The target was a DUF2188 domain-containing protein from an unclassified Luteibacter, possibly one domain of it: MTAVTIYVARPSTARGLWRMTTNGRAEQFHATEGEAMKAATWLARFLEDAGEEVVVKMEAADGHWEIMRS

The starting binder was an antibody Fv, numbered sequentially along each chain: VH: QVQLVESGGGVAQPGRSLRLSCAASGFTISRSTTHWVRQAPGKGLEWVAGIRSSGNKTYYTDSVKGRFTISRDNSRSTLYLDINSLRAEDTAVYYCARMKFENFDIHFDLWGLGTLVTVSS VL: DIQVTQSPSSLSAFVGDRVTITCRASQGSEHFLNWYQQKPGRAPKLLISSLSYQQRGVPSRFTASGSGTHFTLTISSLQPEDFATYYCQQLSSSQRYAFGGGTKVDIK

The two are predicted to dock like this:
Amino acid sequence: MTAVTIYVARPSTARGLWRMTTNGRAEQFHATEGEAMKAATWLARFLEDAGEEVVVKMEAADGHWEIMRS
Amino acid sequence: QVQLVESGGGVAQPGRSLRLSCAASGFTISRSTTHWVRQAPGKGLEWVAGIRSSGNKTYYTDSVKGRFTISRDNSRSTLYLDINSLRAEDTAVYYCARMKFENFDIHFDLWGLGTLVTVSS
Amino acid sequence: DIQVTQSPSSLSAFVGDRVTITCRASQGSEHFLNWYQQKPGRAPKLLISSLSYQQRGVPSRFTASGSGTHFTLTISSLQPEDFATYYCQQLSSSQRYAFGGGTKVDIK
């Protein structure tokens, strides 16, 4: 029932880093959206291959969360 | 206590077979991926095989594919490694290990003490 | 199989020295890398997980960093109890694992 959600969040400042988190706990930082999405995709594949259900969400420019993988 | 205890090691001739066992206690073995890692005397660690938490998928390093079989018996909380067609290079201490994955904390967090397999002609 | 290379294979240093151990990760699997310590006759012990997360009870003198496919473990002030062999471990998204060849640290 409980899916793992991976969040890819926009930088909080103009020169900030993209943030990848799971359930709001640990953060991994990336210089670009592309690098953050590659890391999120890697983690999703790892967890799915281990048998977990995974959802990847990315913060859109307007602040809503868009599902990128489910 | 959370622990893993290996058994079944010993001396064997090349070409023979051996079954290693790993008894898990203090946690549900079917909720973790579990693995075998070996270390030849005086050498480094080598990951050998793993089994998915559901048990429906297995993973092997290339050098053991077709000879080794990882399996699990959830009712006995036991992980197995069937080592067939033993070779001298299979001589090693064999560790059982649990993979912890919690957000970005992905590692082998629990290890047994190992069981020694010696292949001698 | 993924590969990770580790250097040096061995080193000797005085107590108090700064020691650096390096690993080169396989491209495409460089996102998560762990560091383990192993003392003779014992199973490995995790020091740092997932690039930089120091484990509970691990002294602050152990730090890790890395970028691209190049990763380091640093011991800022080597202590007598740090005599051990150190391994990096790389993970692939397909549940494959590779250990570096190890770095044996001897205290002079």

The site comprised a target helix, W42 to A50, and an adjacent strand and loop, M20 to Q28. Both CDR3 loops contacted the helix, CDR-H2 met its end, and CDR-H3 also reached the loop. All structures and binding outcomes were predicted, not measured. Each candidate was compared with the parent sequence, the best design up to that point.

Candidate 1 combined heavy-chain K57S and F104W with light-chain H31F and Y97V. The original residues, respectively, formed a salt bridge with target D49, packed between target M20, A26 and L43, grazed target Q28, and contacted target F46. The changes were predicted to hurt binding greatly. No reliable pose emerged; tryptophan may have crowded its pocket while serine and valine gave up contacts.

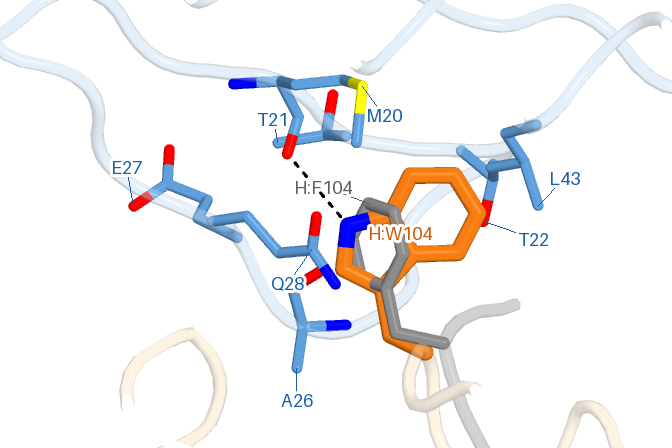
Heavy-chain F104W near target M20, A26 and L43, with the old side chain gray, the new one orange and target residues blue. Dashes in these pictures mark polar contacts in a single prediction; some don't hold up in repeat predictions, and the text doesn't count them.

Candidate 2 carried heavy-chain S53V, replacing a hydrogen-bond donor to the target A50 backbone, and light-chain S93Y, at a serine against target W42, R45 and F46. The computed outcome was negative for binding. The complex could not be modelled confidently, leaving the cause unresolved.

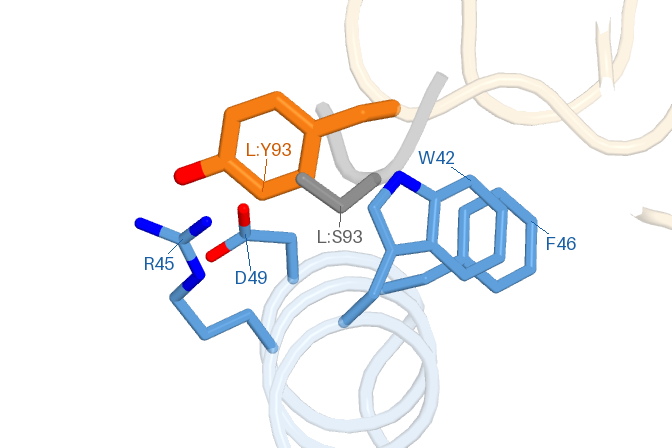
Light-chain S93Y beside target W42, R45, F46 and D49.

Candidate 3 introduced heavy-chain R52S, S53D, N103S and I106T. These positions had paired with target D49, bonded to target A50, brushed target R25 and A26, and packed against target F46, respectively. Predicted binding deteriorated, with no dependable pose. Placing aspartate near the helix's exposed carbonyls and acidic D49 may have been unfavorable.

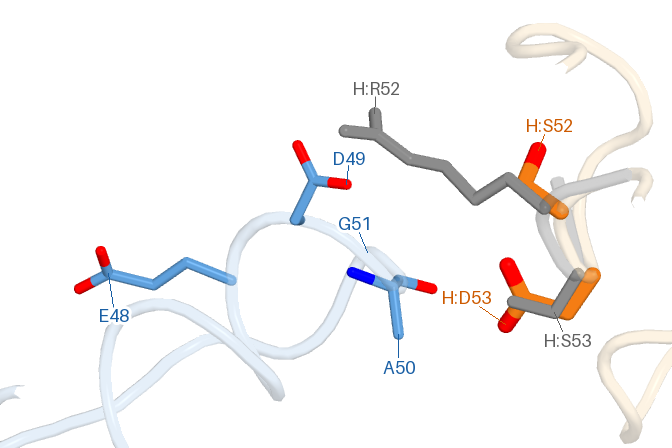
Heavy-chain R52S and S53D, overlaid on the parent pose, near target D49, A50 and G51.

Candidate 4 combined heavy-chain T33V, facing target A50, with light-chain L51W and S92W, which had only skimmed target Q28 and target W42 and F46, respectively. The changes appeared to do nothing to predicted binding, and the parent was kept. The pose shifted, bringing valine to target G51 and E52 and light-chain W51 onto target Q28. New packing possibly offset the lost salt bridge from heavy-chain K57.

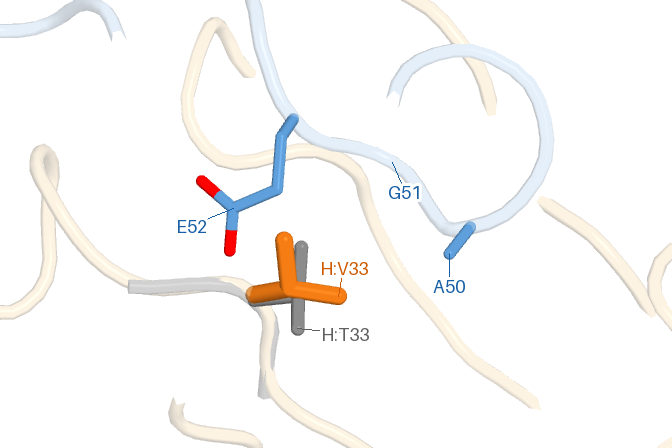
Heavy-chain T33V near target A50, G51 and E52, with the old binder overlaid on the new pose.

Candidate 5 carried heavy-chain T33I, again at target A50, heavy-chain N103D, at the edge of target R25 and A26, and light-chain Y53N. That tyrosine had contacted target A26 and bonded to the target E27 backbone. The computed effect on binding was negative. The pose was uncertain, but asparagine may have been too short to reach the loop.

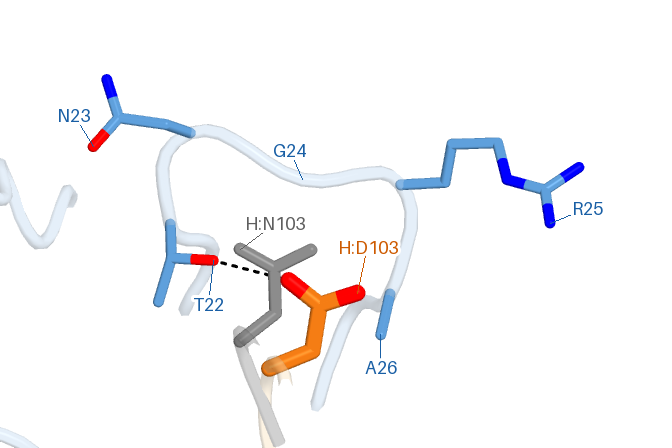
Heavy-chain N103D beside the target loop from T22 to A26.

Candidate 6 paired heavy-chain K57R, at the salt bridge to target D49, with light-chain Y97D, at a ring against target F46. Modelled binding declined, and no trustworthy pose was obtained. Because arginine preserved the charge, the likelier cause was a carboxylate facing the hydrophobic phenylalanine.

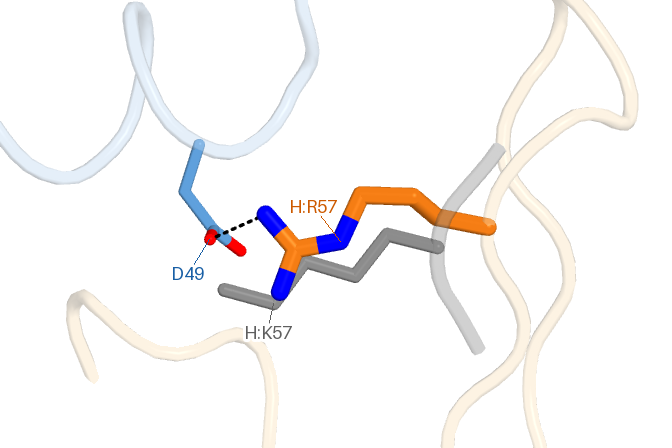
Heavy-chain K57R beside target D49.

Candidate 7 combined heavy-chain T33L and I106N with light-chain F32D and S93L. All four positions lay against the target helix: at A50, at F46, at W42 and L43, and at W42, R45 and F46, respectively. The changes were predicted to hurt badly. The binder had no settled placement, plausibly because asparagine and aspartate replaced nonpolar cover for the helix's aromatics.

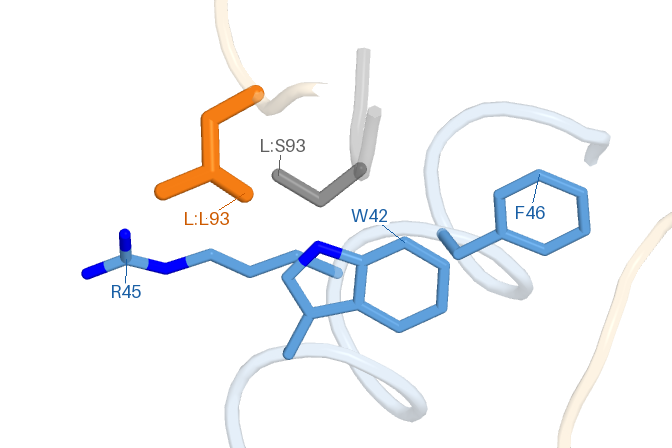
Light-chain S93L, overlaid on the parent pose, near target W42, R45 and F46.

Candidate 8 added two hydroxyls through heavy-chain F101Y and light-chain F32Y. The first phenylalanine had packed against target F46, L47 and A50, the second against target W42 and L43. The computed outcome was positive for binding, and this became the parent sequence. Heavy-chain Y101 kept its packing and hydrogen-bonded to target E52, while light-chain Y32 retained only target W42. Tyrosine probably suited a hydrophobic patch with a polar rim, although heavy-chain R52 lost its salt bridge.

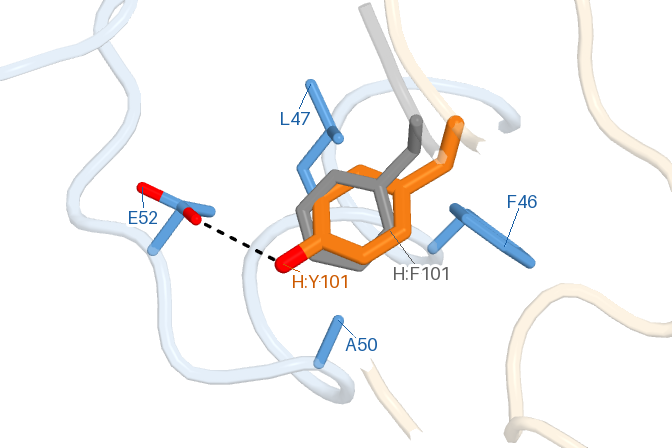
Heavy-chain F101Y among target F46, L47, A50 and E52.

Candidate 9 reversed both mutations, through heavy-chain Y101F and light-chain Y32F, and added light-chain Y53N and S93Y. The reverted tyrosines had engaged target E52 and W42; light-chain Y53 now lacked a stable contact, and light-chain S93 still faced the helix. Predicted binding deteriorated sharply. Without a credible pose, the lost hydroxyls could not be separated from the other mutations.

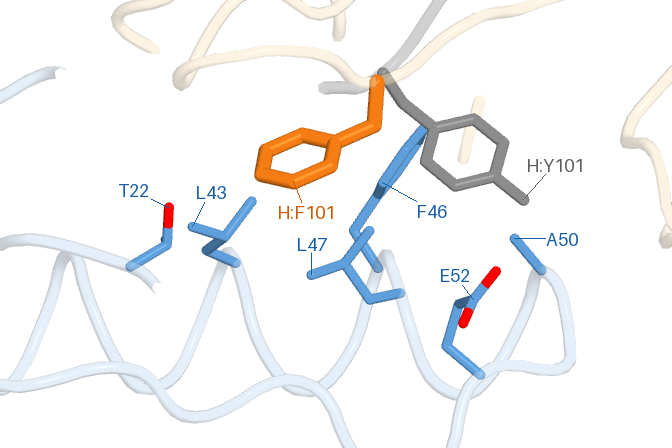
Heavy-chain Y101F near target F46, L47, A50 and E52.

Candidate 10 carried heavy-chain N103D, then bonded to target T22, and light-chain E30S, S93Y and Q95N. The glutamate had grazed target W42 and R45, the serine lay against the helix, and the glutamine bonded to the target F46 backbone. The changes seemed to hurt predicted binding. The T22 bond disappeared, and neither light-chain Y93 nor N95 reached target F46, though the asparagine bonded to the target D49 backbone. Thinner coverage of F46 may have contributed.

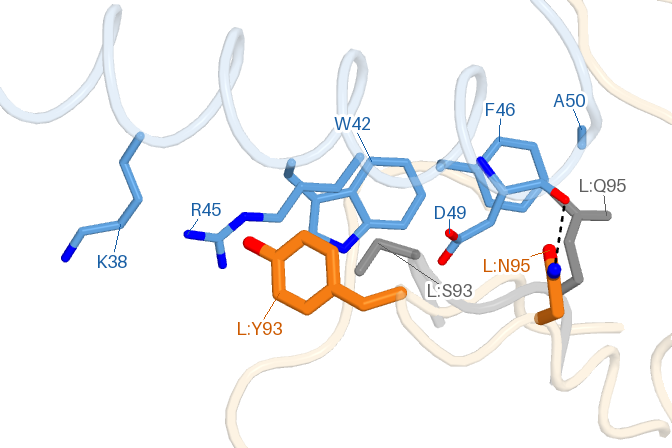
Light-chain S93Y and Q95N along target W42, R45, F46 and D49.

Candidate 11 paired heavy-chain F104V, in the pocket between target M20, the loop and L43, with light-chain S93I, facing target W42, R45 and F46. The computed result was negative for binding. Valine lost target T22, E27 and Q28, and isoleucine lost target W42. These beta-branched side chains may have fitted their sites poorly.

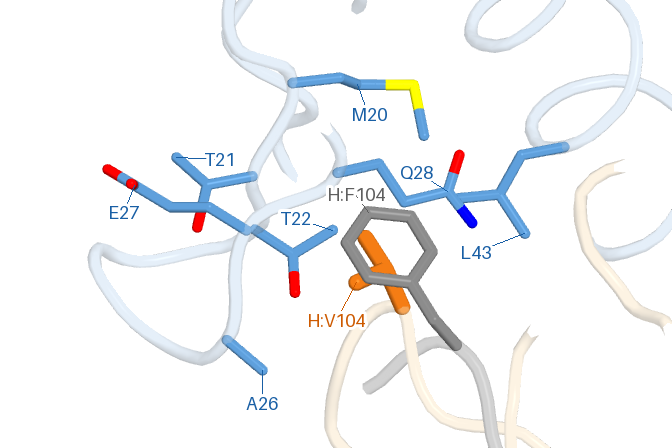
Heavy-chain F104V among target M20, T21, A26, E27 and L43.

Candidate 12 combined heavy-chain R52S, N103D and F104L with light-chain S93Y. The original residues had bonded to the target D49 backbone, bonded to target T22, filled the target M20 pocket and lain against the helix, respectively. Predicted binding improved, and all four mutations were carried forward. Serine barely met the helix end, but heavy-chain S53 bonded to the target A50 backbone. Aspartate bonded to target N23 and the A26 backbone, leucine contacted target M20, A26 and E27, and tyrosine spanned target W42, R45 and F46. The smaller leucine may have let its neighbor settle against the loop. Aspartate and tyrosine had both appeared in unsuccessful candidates, so context evidently mattered.

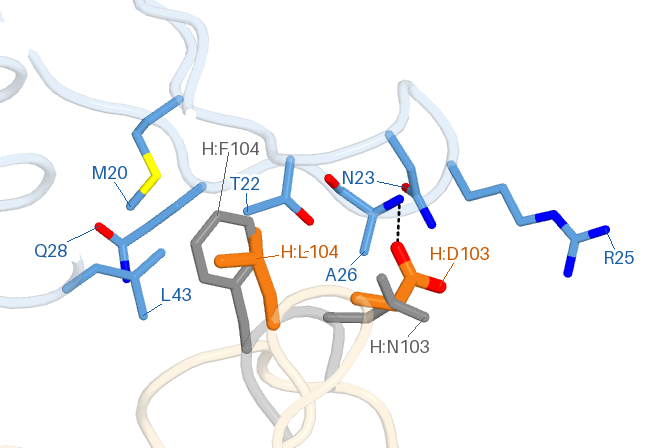
Heavy-chain F104L and N103D near target M20, N23, R25 and A26.

Candidate 13 introduced heavy-chain S53K and I106V, at contacts with target A50 and F46, and light-chain Y32D, at a tyrosine that covered target W42 and bonded to target Q28. The changes were predicted to do substantial harm. Lysine gained a salt bridge with target E52, but valine scarcely reached F46 and aspartate made no lasting contact. An exposed ion pair apparently could not replace the lost packing.

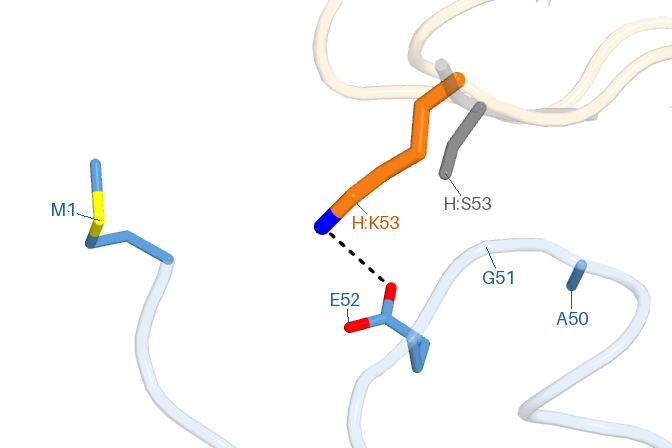
Heavy-chain S53K near target A50, G51 and E52.

Candidate 14 paired heavy-chain L104H, against target M20, A26 and E27, with light-chain Y93F, against target W42, R45 and F46. The computed outcome was unfavorable for binding. Histidine bonded to the target A26 backbone and phenylalanine kept its packing, but the pose shifted, pulling heavy-chain T33 and S53 off target A50. A polar ring may have suited the pocket less well.

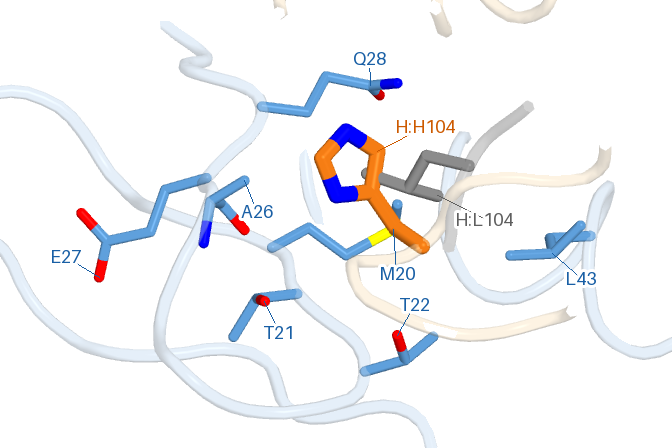
Heavy-chain L104H among target M20, T22, A26 and Q28.

Candidate 15 carried heavy-chain D103W and L104V, both at the target loop, and light-chain Q95I and Y97W, both at target F46. Modelled binding fell steeply. The aspartate's hydrogen bonds were lost, valine left target M20, and light-chain W97 made no consistent contact, although isoleucine packed along the helix. Added bulk probably could not substitute for a close fit.

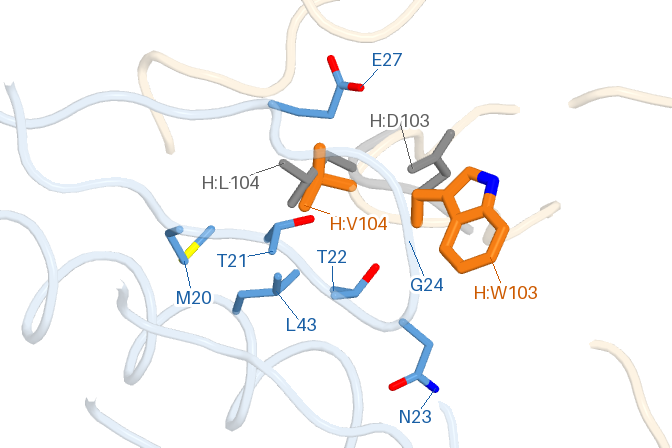
Heavy-chain L104V and D103W near target M20, T22, N23 and G24.

Candidate 16 combined heavy-chain S52A, Y59H and Y101F with light-chain Y32H. The serine had skirted the helix end, and the tyrosines had bonded to the target D49 backbone, E52 and Q28, respectively. The changes seemed neutral for predicted binding and were not retained. The D49 bond survived, the other two were lost, and heavy-chain S53 switched to target E52. All three rings still packed, suggesting that they mattered more than their hydroxyls.

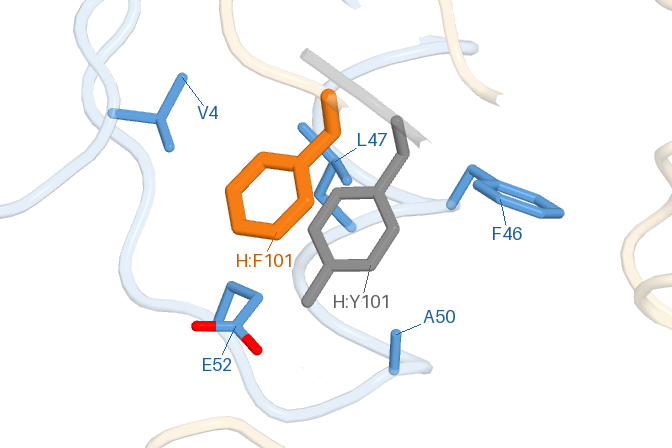
Heavy-chain Y101F near target V4, L47, A50 and E52.

Candidate 17 introduced heavy-chain S53V, bonded to target A50, and light-chain S92D and Q95N, which had brushed target W42 and bonded to the target F46 backbone, respectively. The computed outcome was positive for binding, giving a new parent sequence. Valine kept the backbone-to-backbone bond with A50, asparagine largely withdrew, and aspartate hydrogen-bonded to W42. A carboxylate accepting the indole NH was a plausible source of the gain, though it was not tested alone.

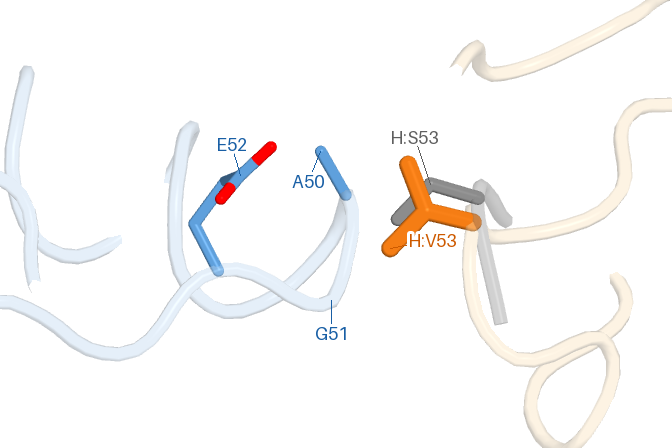
Heavy-chain S53V beside target A50, G51 and E52.

Candidate 18 carried light-chain S29L, against target W42, and light-chain H31N, against target Q28 and H30. Predicted binding deteriorated markedly. Leucine lost W42, asparagine lost H30, and heavy-chain T33 left target A50. CDR-L1 may have needed a small residue and a ring to sit closely.

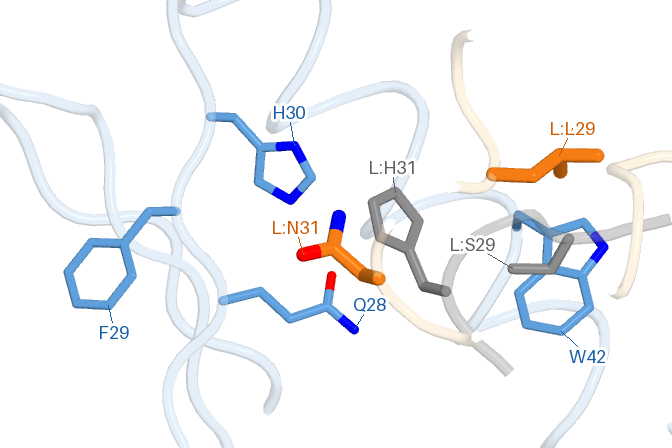
Light-chain H31N and S29L near target Q28, H30 and W42.

Candidate 17 was the best design overall, with a confident modelled interface and far better predicted binding than the start. It carried heavy-chain R52S, S53V, F101Y, N103D and F104L and light-chain F32Y, S92D, S93Y and Q95N: VH: QVQLVESGGGVAQPGRSLRLSCAASGFTISRSTTHWVRQAPGKGLEWVAGISVSGNKTYYTDSVKGRFTISRDNSRSTLYLDINSLRAEDTAVYYCARMKYEDLDIHFDLWGLGTLVTVSS VL: DIQVTQSPSSLSAFVGDRVTITCRASQGSEHYLNWYQQKPGRAPKLLISSLSYQQRGVPSRFTASGSGTHFTLTISSLQPEDFATYYCQQLDYSNRYAFGGGTKVDIK

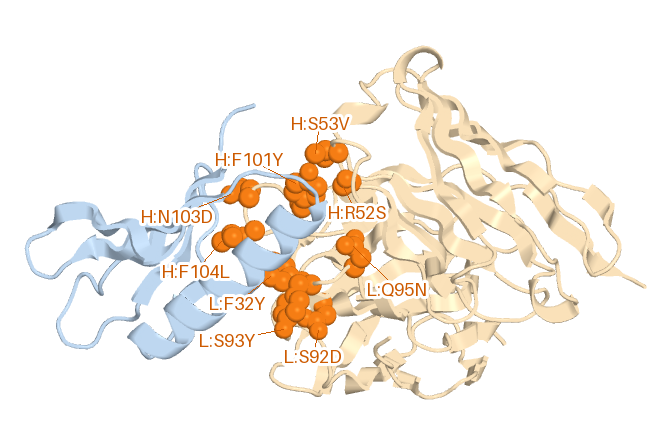
The final complex, with the target pale blue, the binder pale orange and mutated side chains as orange spheres.

The predictions favored aromatic and nonpolar cover for target W42, F46 and L47, supplied by heavy-chain Y101 and I106 and light-chain Y32, Y93 and Y97. Around this core they favored leucine at heavy-chain 104 for the M20 pocket, aspartate at heavy-chain 103 for the loop backbone, and aspartate at light-chain 92 for W42. The helix end was held through backbone hydrogen bonds from heavy-chain V53 and Y59, without salt bridges to target D49. Light-chain S29 and H31 appeared worth preserving together. The predictions disfavored aspartate at light-chain 32 or 97, smaller or polar residues at heavy-chain 106, and valine, histidine or tryptophan at heavy-chain 104. Every candidate changed several residues, so these single-position preferences remained inferences.